# Substitutions at an antibody interface with a DUF2155 protein

The target is a DUF2155 domain-containing protein from Gymnodinialimonas ceratoperidinii: MSLRALDKMLGQPMDIELSIGQTVVFGRIAIRAVECRFPTADPGGDAFALIEILDLDGRDLFTGWMIASSPALNALEHARYDVWALGCSA

The starting binder is an antibody Fv: VH: EVQLVESGGGLVQPGGSLRLSCAASGFISSTLNIHWVRQAPGKGLEWVAGIVALVDLKYYADSVKGRFTISADTSKNTAYLQMNSLRAEDTAVYYCARFGYGPVPGFAYWGQGTLVTVSS VL: DIQMTQSPSSLSASVGDRVTITCRASQFVDSDELAWYQQKPGKAPKLLIYGASNLQSGVPSRFSGSGSGTDFTLTISSLQPEDFATYYCQQHDDKPFTFGQGTKVEIK

Predicted structure:
Amino acid sequence: MSLRALDKMLGQPMDIELSIGQTVVFGRIAIRAVECRFPTADPGGDAFALIEILDLDGRDLFTGWMIASSPALNALEHARYDVWALGCSA
Amino acid sequence: EVQLVESGGGLVQPGGSLRLSCAASGFISSTLNIHWVRQAPGKGLEWVAGIVALVDLKYYADSVKGRFTISADTSKNTAYLQMNSLRAEDTAVYYCARFGYGPVPGFAYWGQGTLVTVSS
Amino acid sequence: DIQMTQSPSSLSASVGDRVTITCRASQFVDSDELAWYQQKPGKAPKLLIYGASNLQSGVPSRFSGSGSGTDFTLTISSLQPEDFATYYCQQHDDKPFTFGQGTKVEIK
């Protein structure tokens, strides 16, 4: 799973590669890759990423599917952080 | 439906030990993030400890630091509070609680509590 | 540590009364990190208000919250028989997470 994360206060995005089941800490949040799906008919097309995001106090900030072609759909709503699905690692 | 069920409370002498369990069920997410809140008889609520199991972060109130240890077994969806060197002031109902879903929830989920009595 | 002080510590009121409970923090608290709970004897606390002013699902609309910074308010617009309970504010902005001492609402 390929993700992009941004700390809006620092202004520099980071591209992150996660294996399914892995978690990364980015600033004050944790991002877990749960599942990544892509159309078998078009493996290089769109990607659907099931992601869990929580803060370091245990608040669930996001649990859901992000769509690589439509980053504004099902977006993380957070004052400091943005996270986007970029694609599945095929 | 998220459910939290505490167990392991009882009567113990000062200086003794007790282990509380918080079994979680009905979670939508696989993350286990549990906080313990206690209430002494006739008193208010006191946050005691918290665990964010996914990243192995553990937090303690100063009143219990060094005596209590929080842990989790994610394969059983269960958090534990190991209480050592118990004192009379630790007598309380112990609740496990969890933040609700969304960016700024409070503790939306609570167990029914388990009573710990520390008495000679 | 952030200390949360509620006022009053107790009150007596009649069904239909408007009830106001205040909570004052010893330092600024982000409104997103302020919650209110209801607790009845022998029961676990129940979340009423999160983020200072947002009504938790399943909570009657007669409950409302307001405030920011150091001063927060819980209001019950028309007290009902089932509202006789103890109410707590809580901040979860900074650890340790702290609760107010509670406000007991009793029937007159």

The site centers on the target's Leu56-Asp57-Gly58-Arg59-Asp60 loop, flanked by strands carrying Thr23, Arg32, Glu52 and Leu54. Binder residues are prefixed H: (heavy) or L: (light) and numbered sequentially along each chain; unprefixed residues are the target's. All structures and effects are computational predictions, unconfirmed by experiment. Each design is built on and compared with the best so far, called the working design.

## The central loop and its flanks

H:Val52Ser/H:Gly100Tyr replaces a valine lying against Asp57 and Gly58 and a glycine grazing Asp60. The pair is predicted to impair binding severely, leaving no reliable pose. Serine may give up useful nonpolar contact, or tyrosine may not fit.

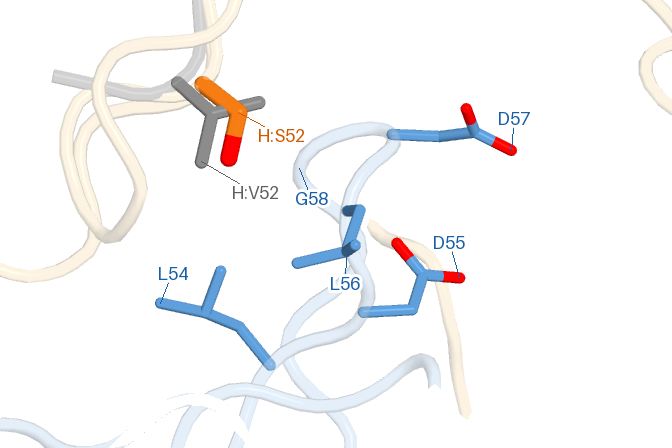
H:Val52Ser, overlaid on the earlier pose, beside Asp57 and Gly58, with the old side chain gray, the new orange and target residues blue. Dashes in these pictures mark polar contacts in a single prediction; the discussion ignores those that don't recur across predictions.

H:Val55Ile/H:Tyr59Phe alters a valine loosely near Thr23, Val25, Ala30 and Leu56, and a tyrosine that rests on Leu56 and hydrogen-bonds to its backbone. Predicted binding goes down. The isoleucine settles against Ala30, but phenylalanine only brushes Leu56, and its missing hydroxyl is a plausible cause.

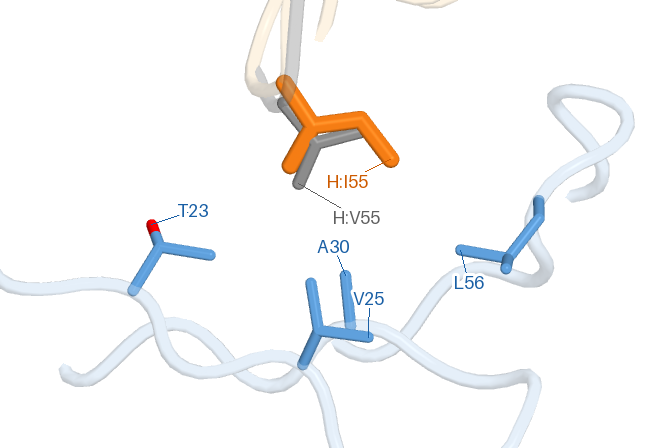
H:Val55Ile with Thr23, Val25, Ala30 and Leu56.

H:Arg98Tyr/H:Phe99Met exchanges the salt-bridge partner of Asp60 and a ring lying against Arg59. In the model, this looks like a large step backward. The complex is too uncertain to interpret, though losing charge and aromatic surface together may leave the loop poorly held.

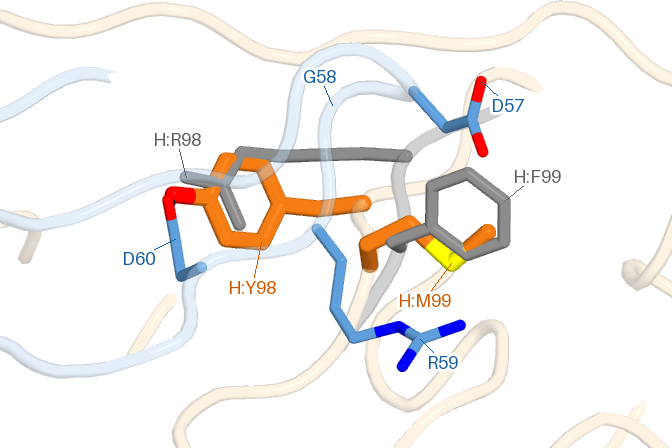
H:Arg98Tyr/H:Phe99Met with Asp57, Gly58, Arg59 and Asp60.

H:Asn33His/H:Tyr59His/H:Phe99Gln changes residues that hydrogen-bond to the Gly58 and Leu56 backbones and contact Arg59, respectively. Afterward, the expected affinity is far lower, with no dependable placement. Backbone hydrogen bonds demand precise geometry, which the histidines may not reproduce.

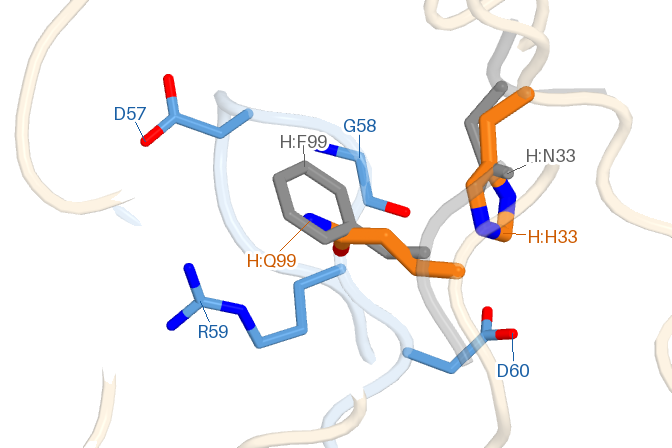
H:Asn33His/H:Phe99Gln beside the Asp57–Asp60 segment.

H:Ser30Tyr/L:Lys95Gly replaces a serine hydrogen-bonded to Arg32 and Glu52 and a lysine paired with Asp57. The variant is predicted to bind much more loosely. Its contacts cannot be assigned, but glycine cannot form the salt bridge and tyrosine may crowd the serine's site.

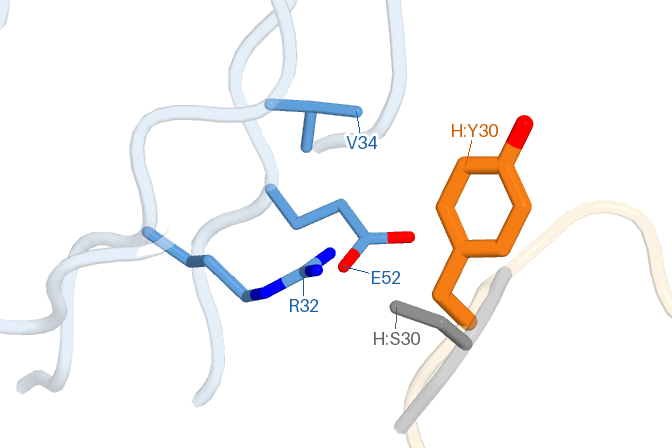
H:Ser30Tyr with Arg32, Val34 and Glu52.

H:Val52Tyr/H:Gly102Leu/L:Phe97Asn alters the valine against Asp57 and Gly58, a glycine sharing a backbone hydrogen bond with Asp60, and a ring against Asp57. Together they greatly impair modelled binding, and no trustworthy pose emerges. Added bulk near the loop or loss of the ring could be responsible.

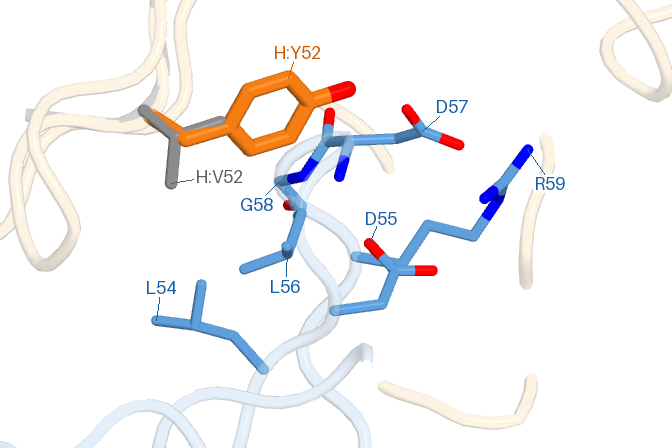
H:Val52Tyr, overlaid on the earlier pose, beside residues Leu54 through Arg59.

H:Arg98Asn/H:Gly100Arg moves a positive charge from the partner of Asp60 to a position that only skims it. Predicted binding falls sharply, and the placement is unresolved. The relocated arginine may lack room or point the wrong way.

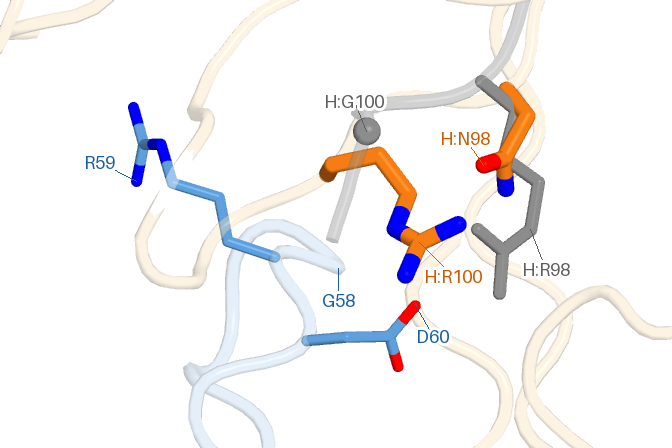
H:Arg98Asn/H:Gly100Arg, overlaid on the earlier pose, with Gly58, Arg59 and Asp60.

H:Asn33Asp/H:Val52Asp/H:Pro103Met changes two residues touching Gly58 and a proline at the fringe of Leu61 and Glu77. Computationally, this looks like a major setback, with no credible complex. The new carboxylates would probably be repelled by a loop already rich in aspartate.

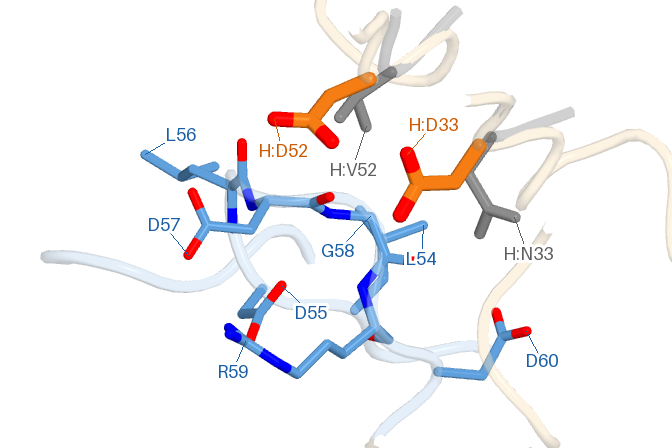
H:Asn33Asp/H:Val52Asp, overlaid on the earlier pose, beside residues Leu54 through Asp60.

## The Glu52 edge and Asp60

The working design is still the starting Fv. H:Ser30Arg/L:Phe97Gly replaces the serine bonded to Arg32 and Glu52 and the ring against Asp57. The expected affinity is lower. Arginine hardly reaches Glu52 despite their opposite charges, and glycine makes no lasting contact. H:Ser29 gains a hydrogen bond to Asp60, but L:His92 loses its bonds to Arg59, suggesting a disturbance across the interface.

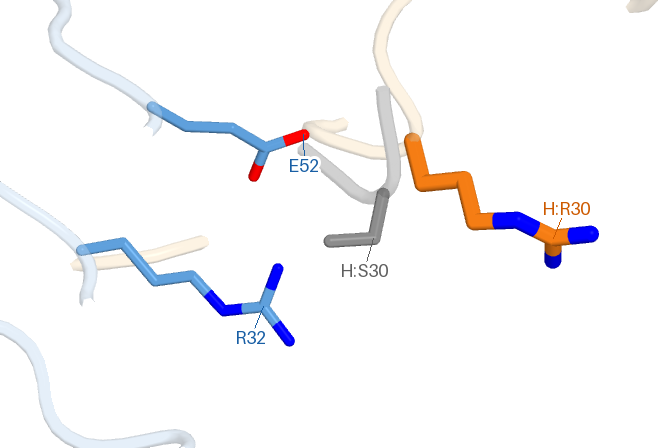
H:Ser30Arg with Arg32 and Glu52.

H:Ser29Asn/H:Tyr101Gly alters a serine marginally touching Glu52, Asp60 and Thr63, and a ring resting on Asp60. The variant is predicted to bind about as before and is not retained. Asparagine contacts Glu52 and hydrogen-bonds to Asp60, while glycine keeps little contact and H:Tyr59 loses its packing against Leu56. Gains and losses may cancel.

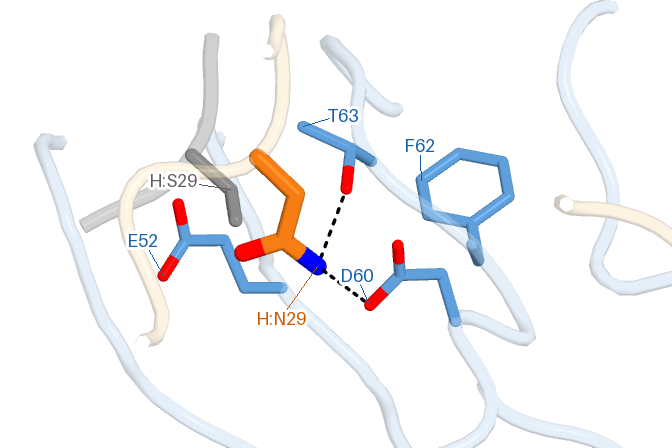
H:Ser29Asn with Glu52, Asp60, Phe62 and Thr63.

H:Arg98Lys/H:Phe99Trp/L:Phe97Tyr changes the partners of Asp60, Arg59 and Asp57, respectively. The set has essentially no effect on predicted binding and is not kept. Tryptophan spans Asp57 through Arg59 and bonds to the Asp57 backbone, and tyrosine also hydrogen-bonds to Asp57. These gains may offset the loss of the Asp60 salt bridge, the H:Gly102 backbone bond and H:Tyr59's packing against Leu56.

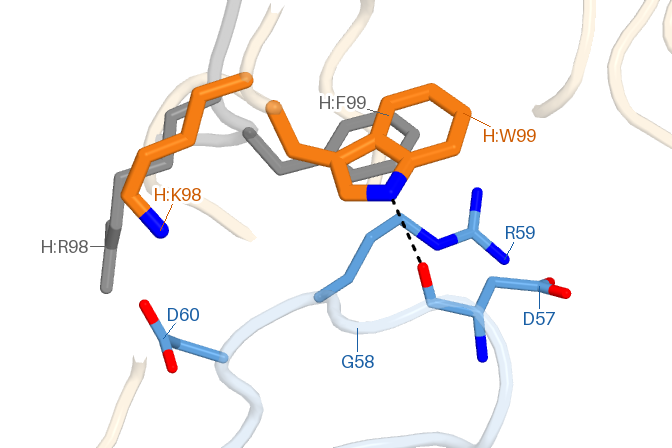
H:Arg98Lys/H:Phe99Trp with Asp57, Gly58, Arg59 and Asp60.

H:Ser29Thr/H:Thr31Ser alters the loosely engaged serine and a threonine that touches Leu54 and hydrogen-bonds to Asp60. Modelled binding goes up, and this becomes the working design. H:Thr29 lies against Thr63, whereas H:Ser31 only grazes Glu52 and Leu54. The added methyl group may help, but with a hydrogen bond lost, the contacts do not fully explain the gain.

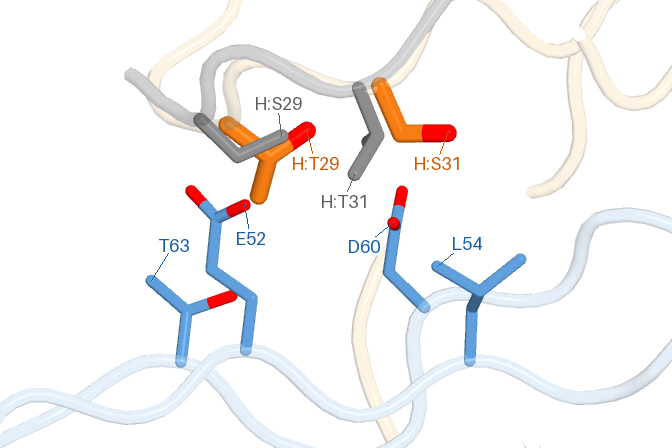
H:Ser29Thr/H:Thr31Ser with Glu52, Leu54, Asp60 and Thr63.

## Arg59 and the hydrophobic rim

H:Pro105Ser/L:His92Leu replaces a proline against Arg59 and a histidine that touches it and hydrogen-bonds to it through both side chain and backbone. In the model, this looks like an improvement, and both substitutions are carried forward. Serine now hydrogen-bonds to Arg59, while leucine keeps only the backbone bond. The hydroxyl may be a better-placed partner for the guanidinium group.

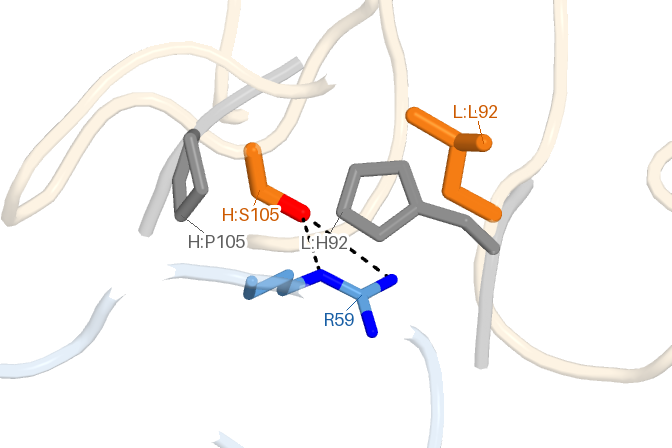
H:Pro105Ser/L:His92Leu around Arg59.

H:Thr29Ser/H:Phe99Tyr reverts the threonine against Thr63 and adds a hydroxyl to the ring against Arg59. The predicted affinity is lower, so the working design stands. Tyrosine spreads across Asp57 through Arg59 and hydrogen-bonds to Arg59, but serine loses the Thr63 contact. This is consistent with threonine being useful at H:29, although the tyrosine may also carry a cost.

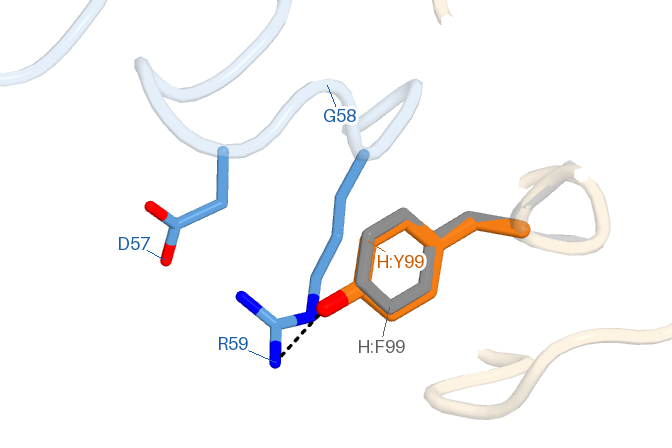
H:Phe99Tyr with Asp57, Gly58 and Arg59.

H:Val52Trp/H:Leu54Gln changes the valine against Asp57 and Gly58 and a leucine against Thr23 and Arg32. The variant is expected to bind far more loosely, with no reliable pose. Smaller, charged and bulky replacements at H:52 all accompany large losses, suggesting a snug nonpolar fit, though none is tested alone.

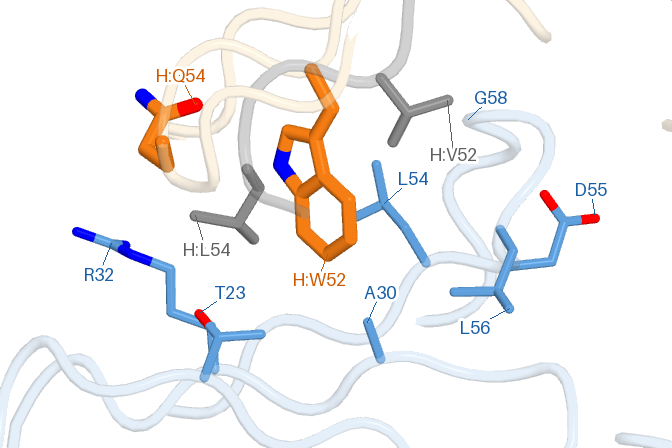
H:Val52Trp/H:Leu54Gln with Thr23, Arg32, Leu54, Leu56 and Gly58.

H:Val55Ile/H:Tyr101Phe/H:Val104Asn alters a valine now against Val25, a tyrosine against Asp60, and a valine without stable target contact. The set improves predicted binding and is adopted. Isoleucine covers Val25, Ala30 and Leu56, phenylalanine extends to Leu61 and Phe62, and asparagine brushes Arg59. H:Phe99 reaches Asp57, H:Pro103 meets Leu61, and a backbone bond to Arg59 appears at H:Ser105 as that of L:Leu92 disappears.

Broader hydrophobic contact is a likely contributor. The earlier loss with H:Val55Ile may therefore reflect its companion, H:Tyr59Phe, although the backgrounds differ.

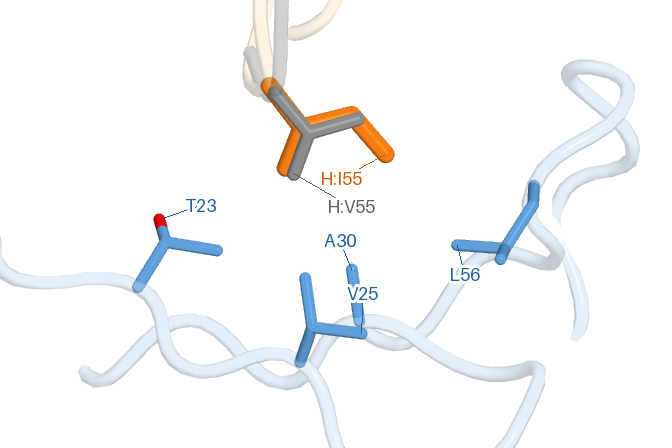
H:Val55Ile with Thr23, Val25, Ala30 and Leu56.

## What the target wants

This last design is the best overall, with a confidently modelled interface and predicted binding far better than at the start. It carries H:Ser29Thr/H:Thr31Ser/H:Val55Ile/H:Tyr101Phe/H:Val104Asn/H:Pro105Ser/L:His92Leu.

Final sequence: VH: EVQLVESGGGLVQPGGSLRLSCAASGFITSSLNIHWVRQAPGKGLEWVAGIVALIDLKYYADSVKGRFTISADTSKNTAYLQMNSLRAEDTAVYYCARFGFGPNSGFAYWGQGTLVTVSS VL: DIQMTQSPSSLSASVGDRVTITCRASQFVDSDELAWYQQKPGKAPKLLIYGASNLQSGVPSRFSGSGSGTDFTLTISSLQPEDFATYYCQQLDDKPFTFGQGTKVEIK

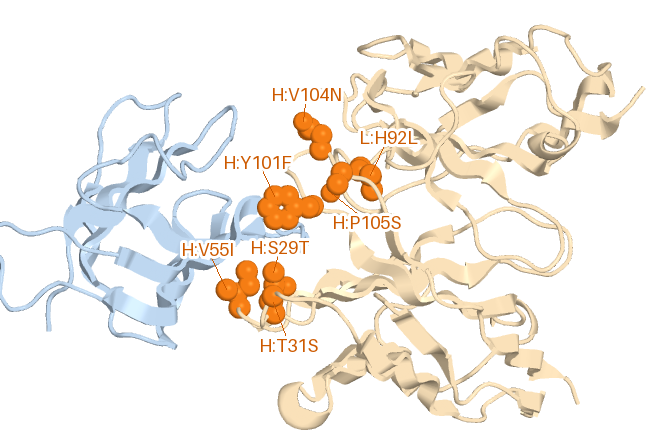
The final complex, with the target pale blue, the binder pale orange and side chains that differ from the start as orange spheres.

The predictions favor complementary charges around the central loop: L:Lys95 for Asp57, L:Glu33 for Arg59 and H:Arg98 for Asp60. H:Asn33, H:His35 and H:Tyr59 hydrogen-bond to the loop's backbone, while compact H:Val52 and aromatic H:Phe99 and L:Phe97 enclose it.

Small hydroxyl-bearing residues appear to suit the polar edges, with H:Ser30 at Arg32 and Glu52, H:Ser105 at Arg59, and H:Thr29 ending up against Asp60. Nonpolar residues suit the rim, with H:Leu54 at Thr23, H:Ile55 at Val25, Ala30 and Leu56, and H:Phe101 and H:Pro103 at Leu61.

Because every design combines substitutions, these preferences remain inferences. The predictions disfavor bulk at H:30, H:52, H:100 and H:102, acidic side chains at H:33 and H:52, and removal of the H:Tyr59 hydroxyl, the rings at H:99 and L:97, or the positive charges facing the loop's aspartates.